# A nanobody against a bacterial EthD domain-containing protein

The starting design is a nanobody that sets all three of its CDR loops against a helix and neighboring loops of the target, a bacterial EthD domain-containing protein. Every structure and binding outcome here is an in silico prediction, not a measurement.

Target: MARFQIVVFTKAVDGRREELASWYDNQHIPDHLRVPGFVSGARHTVHKLDGPPQSPEWDFMAVYELEAEDPMTVIEEARRRLGTDDMPLSPALDMSLTLSVVATPVFSA

Starting binder: DVQLQESGGGLVQAGGSLRLSCAASGSISSMLVLGWWRQAPGKEREFVARILGNGLTFLADSVKGRFTISIDSAENTLALQMNRLKPEDTAVYYCFAKRDDKYWGQGTQVTVSS

In silico complex, binder last:
């Protein structure tokens, strides 16, 4: 079993930040936790500390903890569900500013 | 309110290709989910392909490597390129779009003869 994380940065459509947060907490994160291999999920508010002026200003960061023998199998199943009735997207989500990464822990102090 | 209209269906021999198009009355680029579903006689409507607002695509296992889904923002159309067609691909193909509400097209018949 390997441990890894999926980290997703998102931004709400103007004026719909609370709607996006509610969808995360009540729909999107629970939907991911039903995918085999997803152990936990958390939503964070984020603010840019530093960076190039043109870098995005995201509203939220979701962090999912995963355990699986093959991380790609877990990710592909989540992608298969994404945008379906099993894992609906919110109209409050600005998809053009979504960034997803897979992170593998290699060191901790 | 969005209206969807499919075109490009028809009769084709096995191994051939077709390109389906779906025209929308509203901005297709504003949708969260766009896709294609199909229904063969006596069967339930089944998923074929989906493209999300960020460009992420997913295809059903039965069509991977043969079909490609795309958006043409300039023409305001969703397309499905279908290659190496098989008789099993025979169905009515429906365009699908979603933002708040779900929208379905009327369907276009694809018939693949052996």
């Amino acid at each position: 079993m390997a441990r890894f994380q999926i980290v997703v940065f998102t931004k709400a459509v103007d004026g719909r930040r609370e709607e996006l947060a509610s969808w995360y907490d009540n729909q999107h994160i629970p939907d991911h936790l039903r995918v085999p291999g997803f152990v936990s999920g958390a939503r964070h508010t984020v603010h840019k500390l530093d960076g190039p002026p043109q870098s995005p200003e995201w509203d939220f960061m979701a962090v999912y903890e995963l355990e699986a023998e093959d991380p790609m199998t877990v990710i592909e199943e989540a992608r298969r569900r994404l945008g379906t009735d099993d894992m609906p997207l919110s109209p409050a989500l600005d998809m053009s500013l979504t960034l997803s990464v897979v992170a593998t822990p290699v060191f901790s102090a | 309110d969005v209206q969807l209209q499919e075109s490009g269906g028809g009769l084709v021999q096995a191994g051939g290709s077709l390109r389906l198009s779906c025209a929308a009355s509203g901005s297709i680029s504003s949708m969260l989910v766009l896709g294609w579903w199909r229904q063969a006689p006596g069967k339930e409507r089944e998923f074929v392909a989906r493209i999300l607002g960020n460009g992420l695509t997913f295809l059903a296992d039965s069509v991977k490597g043969r079909f490609t889904i795309s958006i043409d923002s300039a023409e305001n159309t969703l397309a499905l390129q279908m290659n190496r067609l098989k008789p099993e691909d025979t169905a009515v193909y429906y365009c699908f779009a979603k933002r708040d509400d779900k929208y379905w097209g009327q369907g276009t018949q694809v018939t693949v003869s052996s």

Numbering runs sequentially along each chain, without an antibody scheme. The binder's CDR1 (L32, V33) covers target G83 and L89 to P91. CDR2 (R50 to F58) spans the helix at target R79 and R80 and reaches L82 and M95. CDR3 (R99 to K102) meets target P91 and D85. Each variant is built on, and compared with, the best design so far.

## The three binder loops

Binder L32 rests on target L89, S90 and P91, and binder L52 on L82, L89 and M95. Is L32->F + L52->Y expected to increase affinity? No, a large decrease is expected. The model finds no reliable placement, perhaps because two aromatic rings crowd a surface that accommodates leucines.

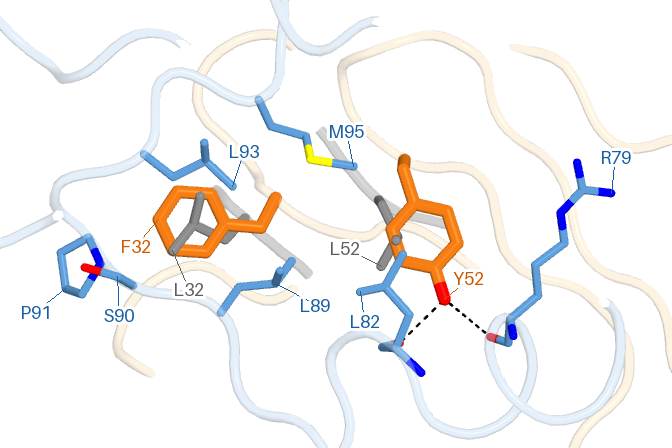
L32->F + L52->Y near target L82, L89, P91 and M95, with old side chains gray, new ones orange and target residues blue. Here and below, any dashes link polar atoms that lie close in one sampled model; the description keeps to bonds found in a majority of the models.

Binder R50 hydrogen-bonds to the backbone of target R80 and L82, while binder N54 touches M95. With R50->S + N54->D, is binding predicted to drop? Yes, sharply, and the pose becomes uncertain. Serine is probably too short to reach the carbonyls that arginine engages, though the aspartate may contribute.

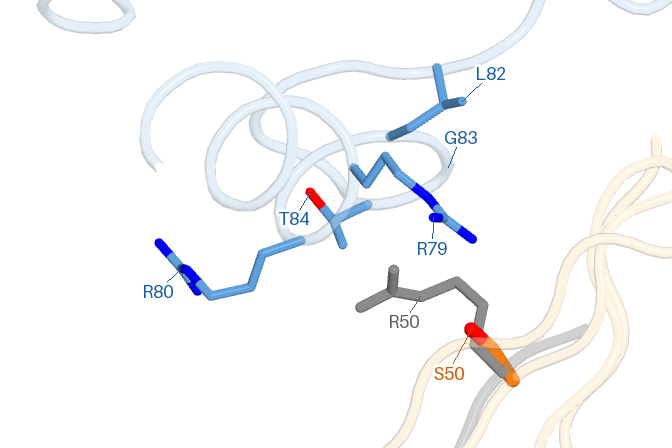
R50->S overlaid near target R79, R80 and L82.

Binder F58 lies against target R80, and binder D100 against P91. What's the verdict on F58->G + D100->Y? Much weaker predicted binding. No dependable pose emerges. Glycine removes the ring covering the helix, and tyrosine adds bulk at the rim; either could be responsible.

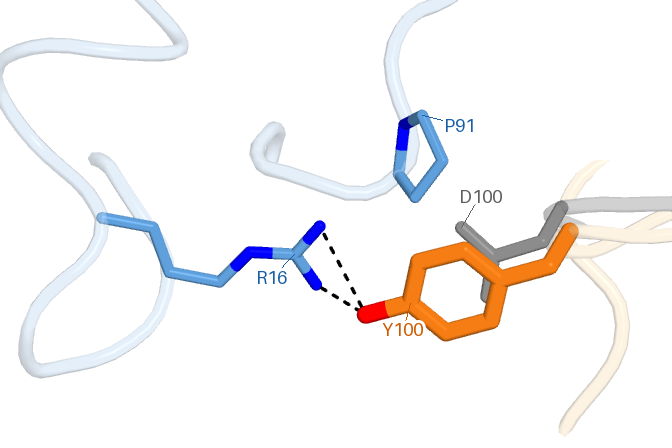
D100->Y beside target R16 and P91.

Binder L56 touches target R79, while binder K98 has no lasting contact. Is L56->M + K98->Q expected to raise affinity? Yes, an increase is expected, and both changes carry forward. M56 stays on R79, Q98 grazes target G83, and binder R50 loses its bond to L82. These contacts hardly explain the gain, although shedding a positive charge near an arginine-rich helix could help.

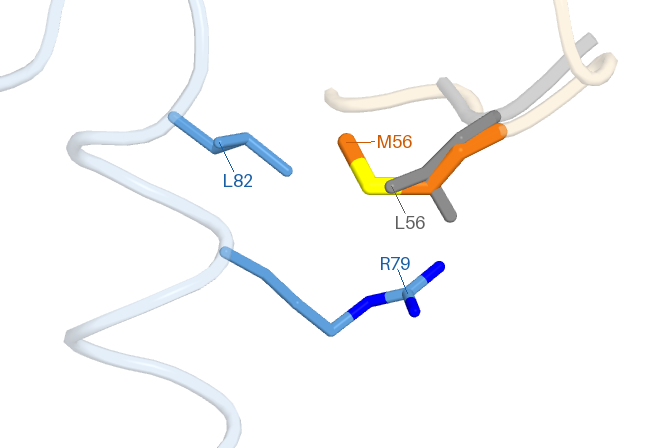
L56->M beside target R79 and L82.

## Around target L89, P91 and M95

Binder L52 sits among target L82, L89 and M95, with binder N54 also on M95. Assuming L52->A + N54->L, is binding predicted to drop? Yes, steeply. A52 only brushes L82 and L89, while L54 meets M95 and S96 and binder R50 regains its L82 bond. Those additions apparently cannot offset a hollowed hydrophobic center or the loss of asparagine's polar group.

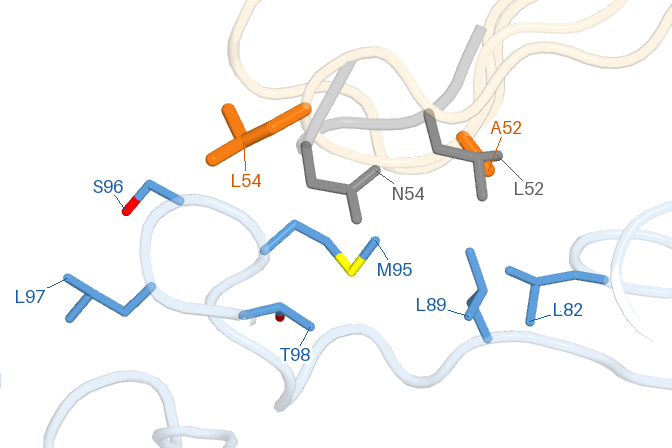
L52->A + N54->L among target L82, L89, M95 and S96.

Binder L32 now leans on target L89, and binder V33 on G83. How does L32->F + V33->I fare? Predicted binding is far weaker. F32 adds target S90 and P91, and I33 adds L89, but binder R99 loses its hydrogen bond to the P91 backbone. The extra bulk may disturb the fit, so more contact need not help.

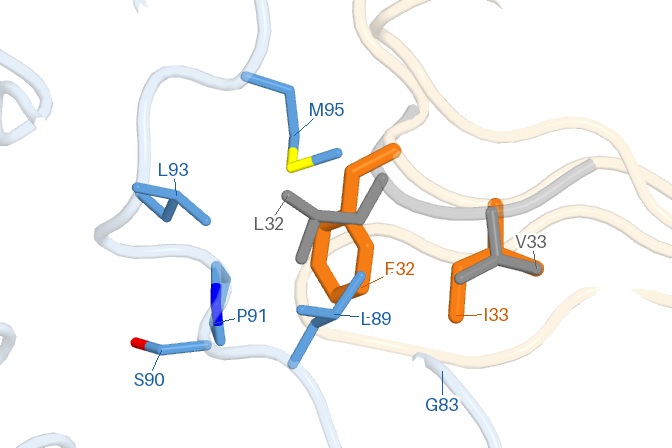
L32->F + V33->I against target G83, L89, S90 and P91.

Binder R99 bonds to the target's P91 backbone, and binder K102 forms a salt bridge with D85. Is R99->L + K102->F expected to increase affinity? No, a major decrease is expected, with no trustworthy pose. Neither hydrophobic side chain can donate a hydrogen bond or pair with a carboxylate, which likely loosens CDR3.

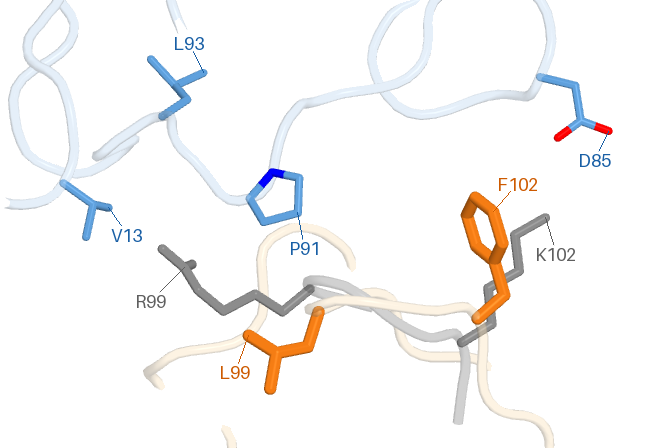
R99->L + K102->F near target D85 and P91.

Binder L32 contacts target L89, and binder F58 covers R79 and R80. Would L32->A + F58->I lower predicted binding? Yes, greatly. Both smaller residues merely skim their partners, and binder R99 loses its P91 bond. Two hydrophobic contacts thinning at once probably account for this.

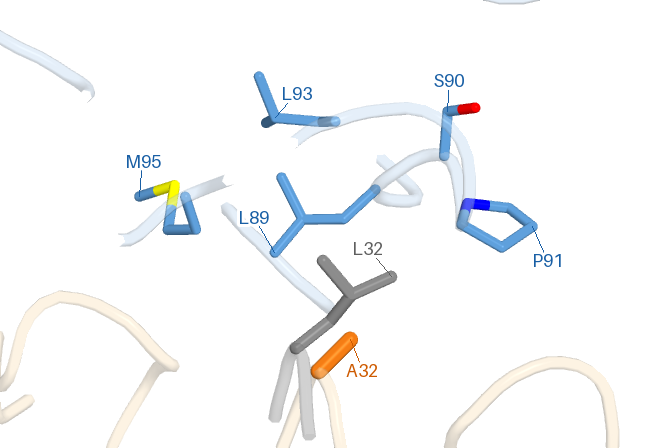
L32->A near target L89, S90 and P91.

With binder L32 on target L89 and binder R99 bonded to P91, what's the verdict on L32->F + R99->M? Strongly unfavorable in the prediction. F32 reaches L89 and P91, but M99 holds no contact. The lost bond may matter, though phenylalanine at 32 keeps accompanying losses and is also suspect.

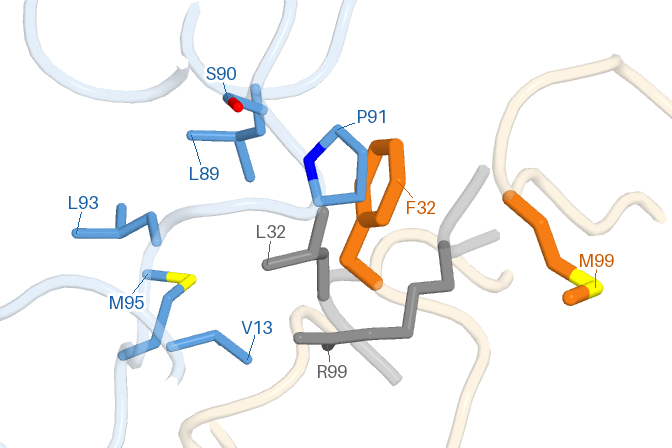
L32->F + R99->M near target L89, P91 and L93.

## The target helix and the rim

Binder R50 bonds to the target's R80 backbone, and binder D100 touches P91. Is R50->F + D100->F expected to improve affinity? No, a large fall is expected. The model cannot place the binder securely, plausibly because a phenyl ring offers nothing to backbone carbonyls.

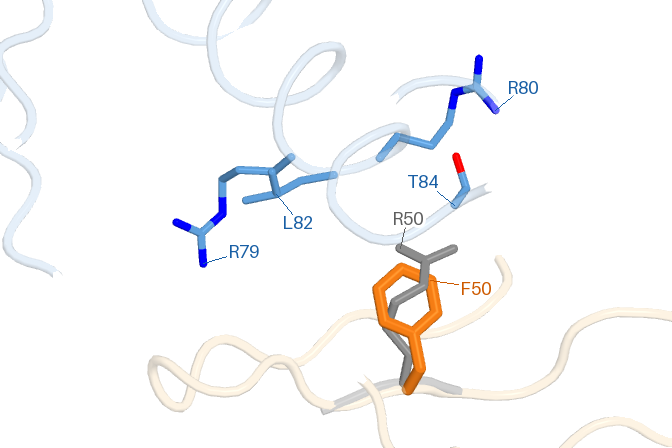
R50->F overlaid near target R79, R80 and L82.

Binder S30 has no regular partner, while binder F58 lies on target R79 and R80. Given S30->L + F58->W, is binding predicted to drop? No, it's predicted to rise, and both changes are kept. L30 makes no stable contact, but W58 extends to target E76. The broader ring is the likelier cause, since it suits flat arginine groups and covers more helix, though it is not tested alone.

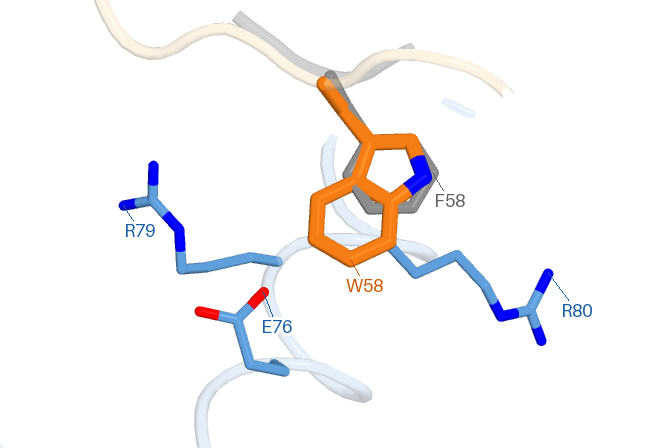
F58->W against target E76, R79 and R80.

Binder L32 touches target L89, and binder R50 holds the R80 backbone. What's the call on L32->I + R50->Q? Much weaker predicted binding, with the pose left in doubt. Glutamine can donate hydrogen bonds but lacks arginine's reach and charge, and isoleucine's branching may also fit poorly.

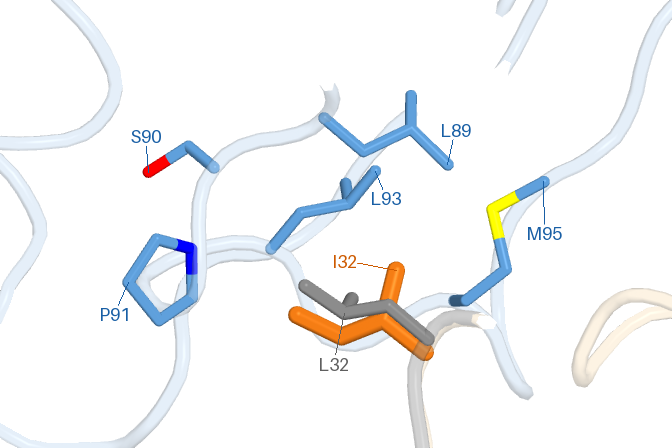
L32->I near target L89, S90 and P91.

Binder G53 grazes target M95 and S96, and binder D100 rests on P91. Is G53->R + D100->T expected to increase affinity? No, a decrease is expected. Neither new residue keeps a contact, and binder R99 loses its P91 bond, although binder L32 gains a contact there. Removing a negative charge near target R16 may hurt, as may stiffening CDR2.

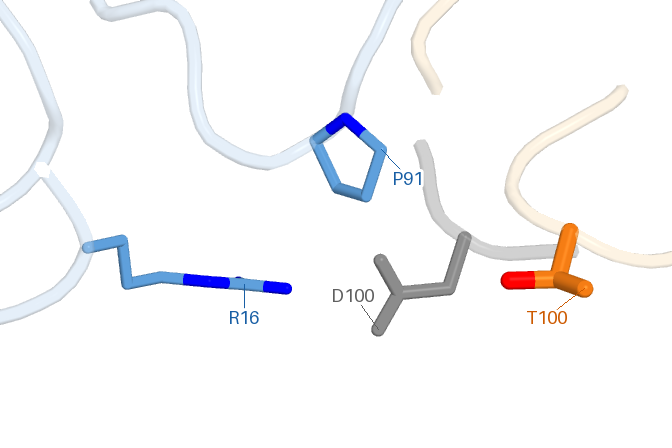
D100->T beside target R16 and P91.

## Target G83 and the M95 to T98 stretch

Binder V33 covers target G83, and binder N54 meets M95. Suppose V33->A + N54->E were introduced: is binding predicted to fall? Yes, heavily, and no convincing pose remains. Alanine may leave a gap over the glycine, while glutamate puts a charge by a hydrophobic methionine.

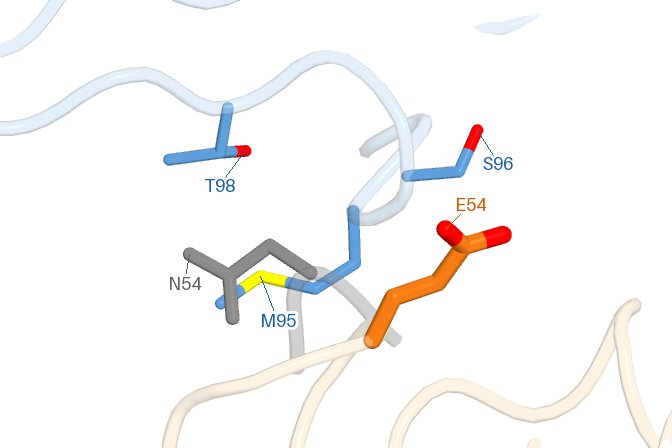
N54->E overlaid near target M95, S96 and T98.

Binder R50 bonds to the target's R80 backbone, and binder K102 pairs with D85. What's the verdict on R50->M + K102->R? Far weaker predicted binding. The binder adopts another pose, with M50 on target M95 and R102 bonding to the S96 and T98 backbone. Since position 102 stays positive, losing the R50 anchor seems the likelier cause.

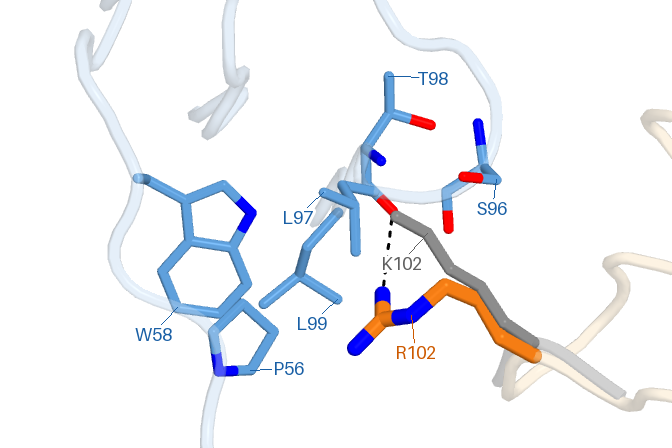
K102->R overlaid near target S96, L97 and T98.

Binder M31 has no persistent contact, and binder V33 sits on target G83. Is M31->I + V33->M expected to raise affinity? Yes, an increase is expected, and both changes stay. I31 remains out of contact and M33 stays on G83. Binder L30 gains target V13, L32 gains S90, and R50 adds a bond to the R79 backbone. Binder L52 leaves target L89, while binder R99 loses its P91 bond and moves away from the like-charged R16. The benefit may come from this resettling of the whole interface.

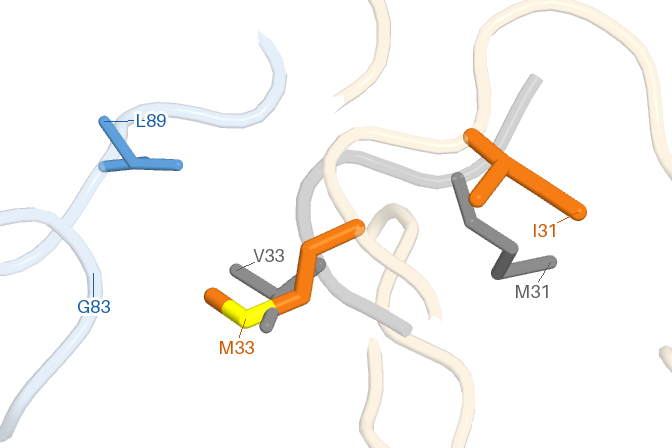
M31->I + V33->M near target G83 and L89.

Binder N54 now lies against target M95 and T98 and hydrogen-bonds to the backbone of both, while binder R99 only brushes P91. Would N54->V + R99->K reduce predicted binding? Yes, greatly. K99 still brushes P91, but V54 loses its contacts, and binder W58 slips off target E76 and R79. Valine lacks asparagine's amide and may unseat CDR2.

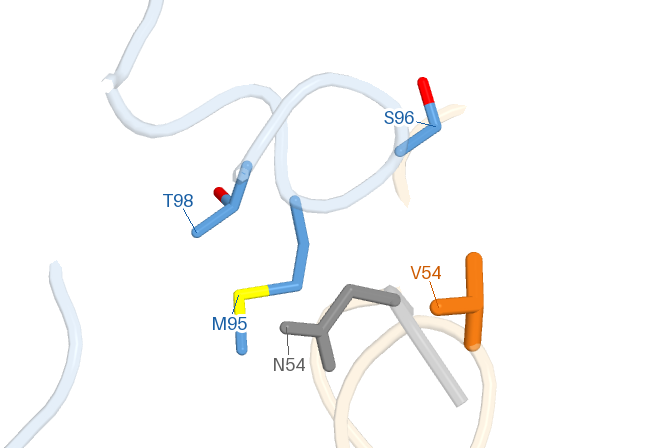
N54->V near target M95, S96 and T98.

Binder R50 bonds to the backbone of target R79, R80 and L82, and binder M56 touches R79 and L82. What's the verdict on R50->Q + M56->A? Much weaker predicted binding. In a different pose, Q50 bonds to the target's P91 and L93 backbone and A56 has no steady partner. Both changes probably weaken the grip on the helix end.

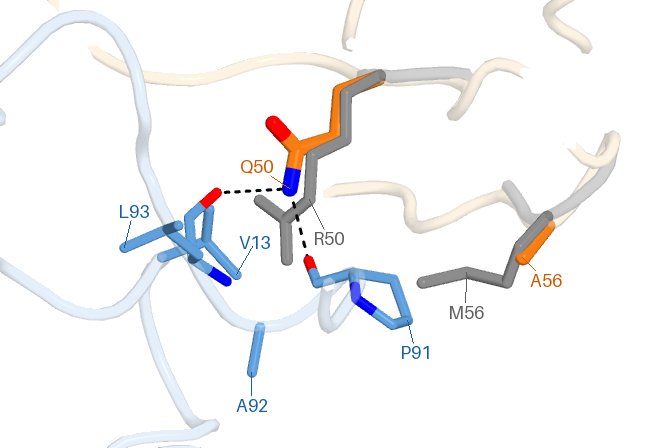
R50->Q + M56->A overlaid near target V13, P91 and L93.

## The assembled interface

The best design carries S30->L + M31->I + V33->M + L56->M + F58->W + K98->Q. It is predicted to bind far better than the start, with a confidently modelled interface.

Final binder: DVQLQESGGGLVQAGGSLRLSCAASGSISLILMLGWWRQAPGKEREFVARILGNGMTWLADSVKGRFTISIDSAENTLALQMNRLKPEDTAVYYCFAQRDDKYWGQGTQVTVSS

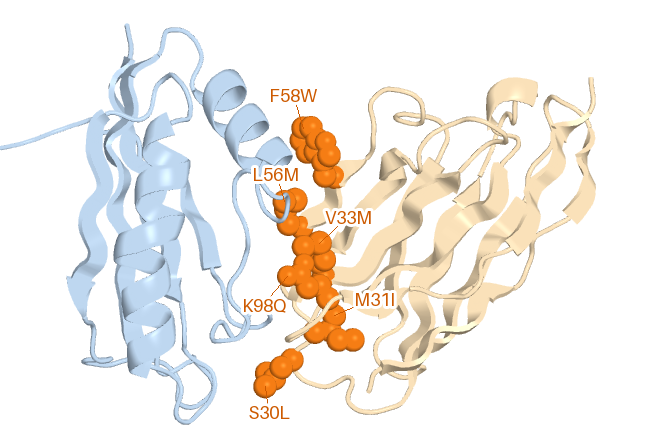
The whole final complex, with the target pale blue, the binder pale orange and side chains that differ from the start as orange spheres.

Changes always came in pairs, so preferences at single positions are inferences. The predictions favor arginine at binder 50, bonding to the backbone of target R79, R80 and L82; every variant replacing it falls sharply. Along the helix, they favor tryptophan at binder 58 over target E76, R79 and R80, with methionine at 56 beside it.

On the target's loops, they favor medium-sized hydrophobic side chains: binder L32 on L89, S90 and L93, binder L52 on L82 and M95, binder M33 on G83, and binder L30 on V13 and D94. Polar residues secure the edges, with binder N54 bonding to the target backbone at M95 and T98, and binder D100 and K102 forming salt bridges with target R16 and D85.

The predictions argue against aromatic rings at binder 32, 52 and 100, against shrinking the hydrophobic contacts, against acidic or hydrophobic replacements for N54, and against removing the charges that pair across the rim.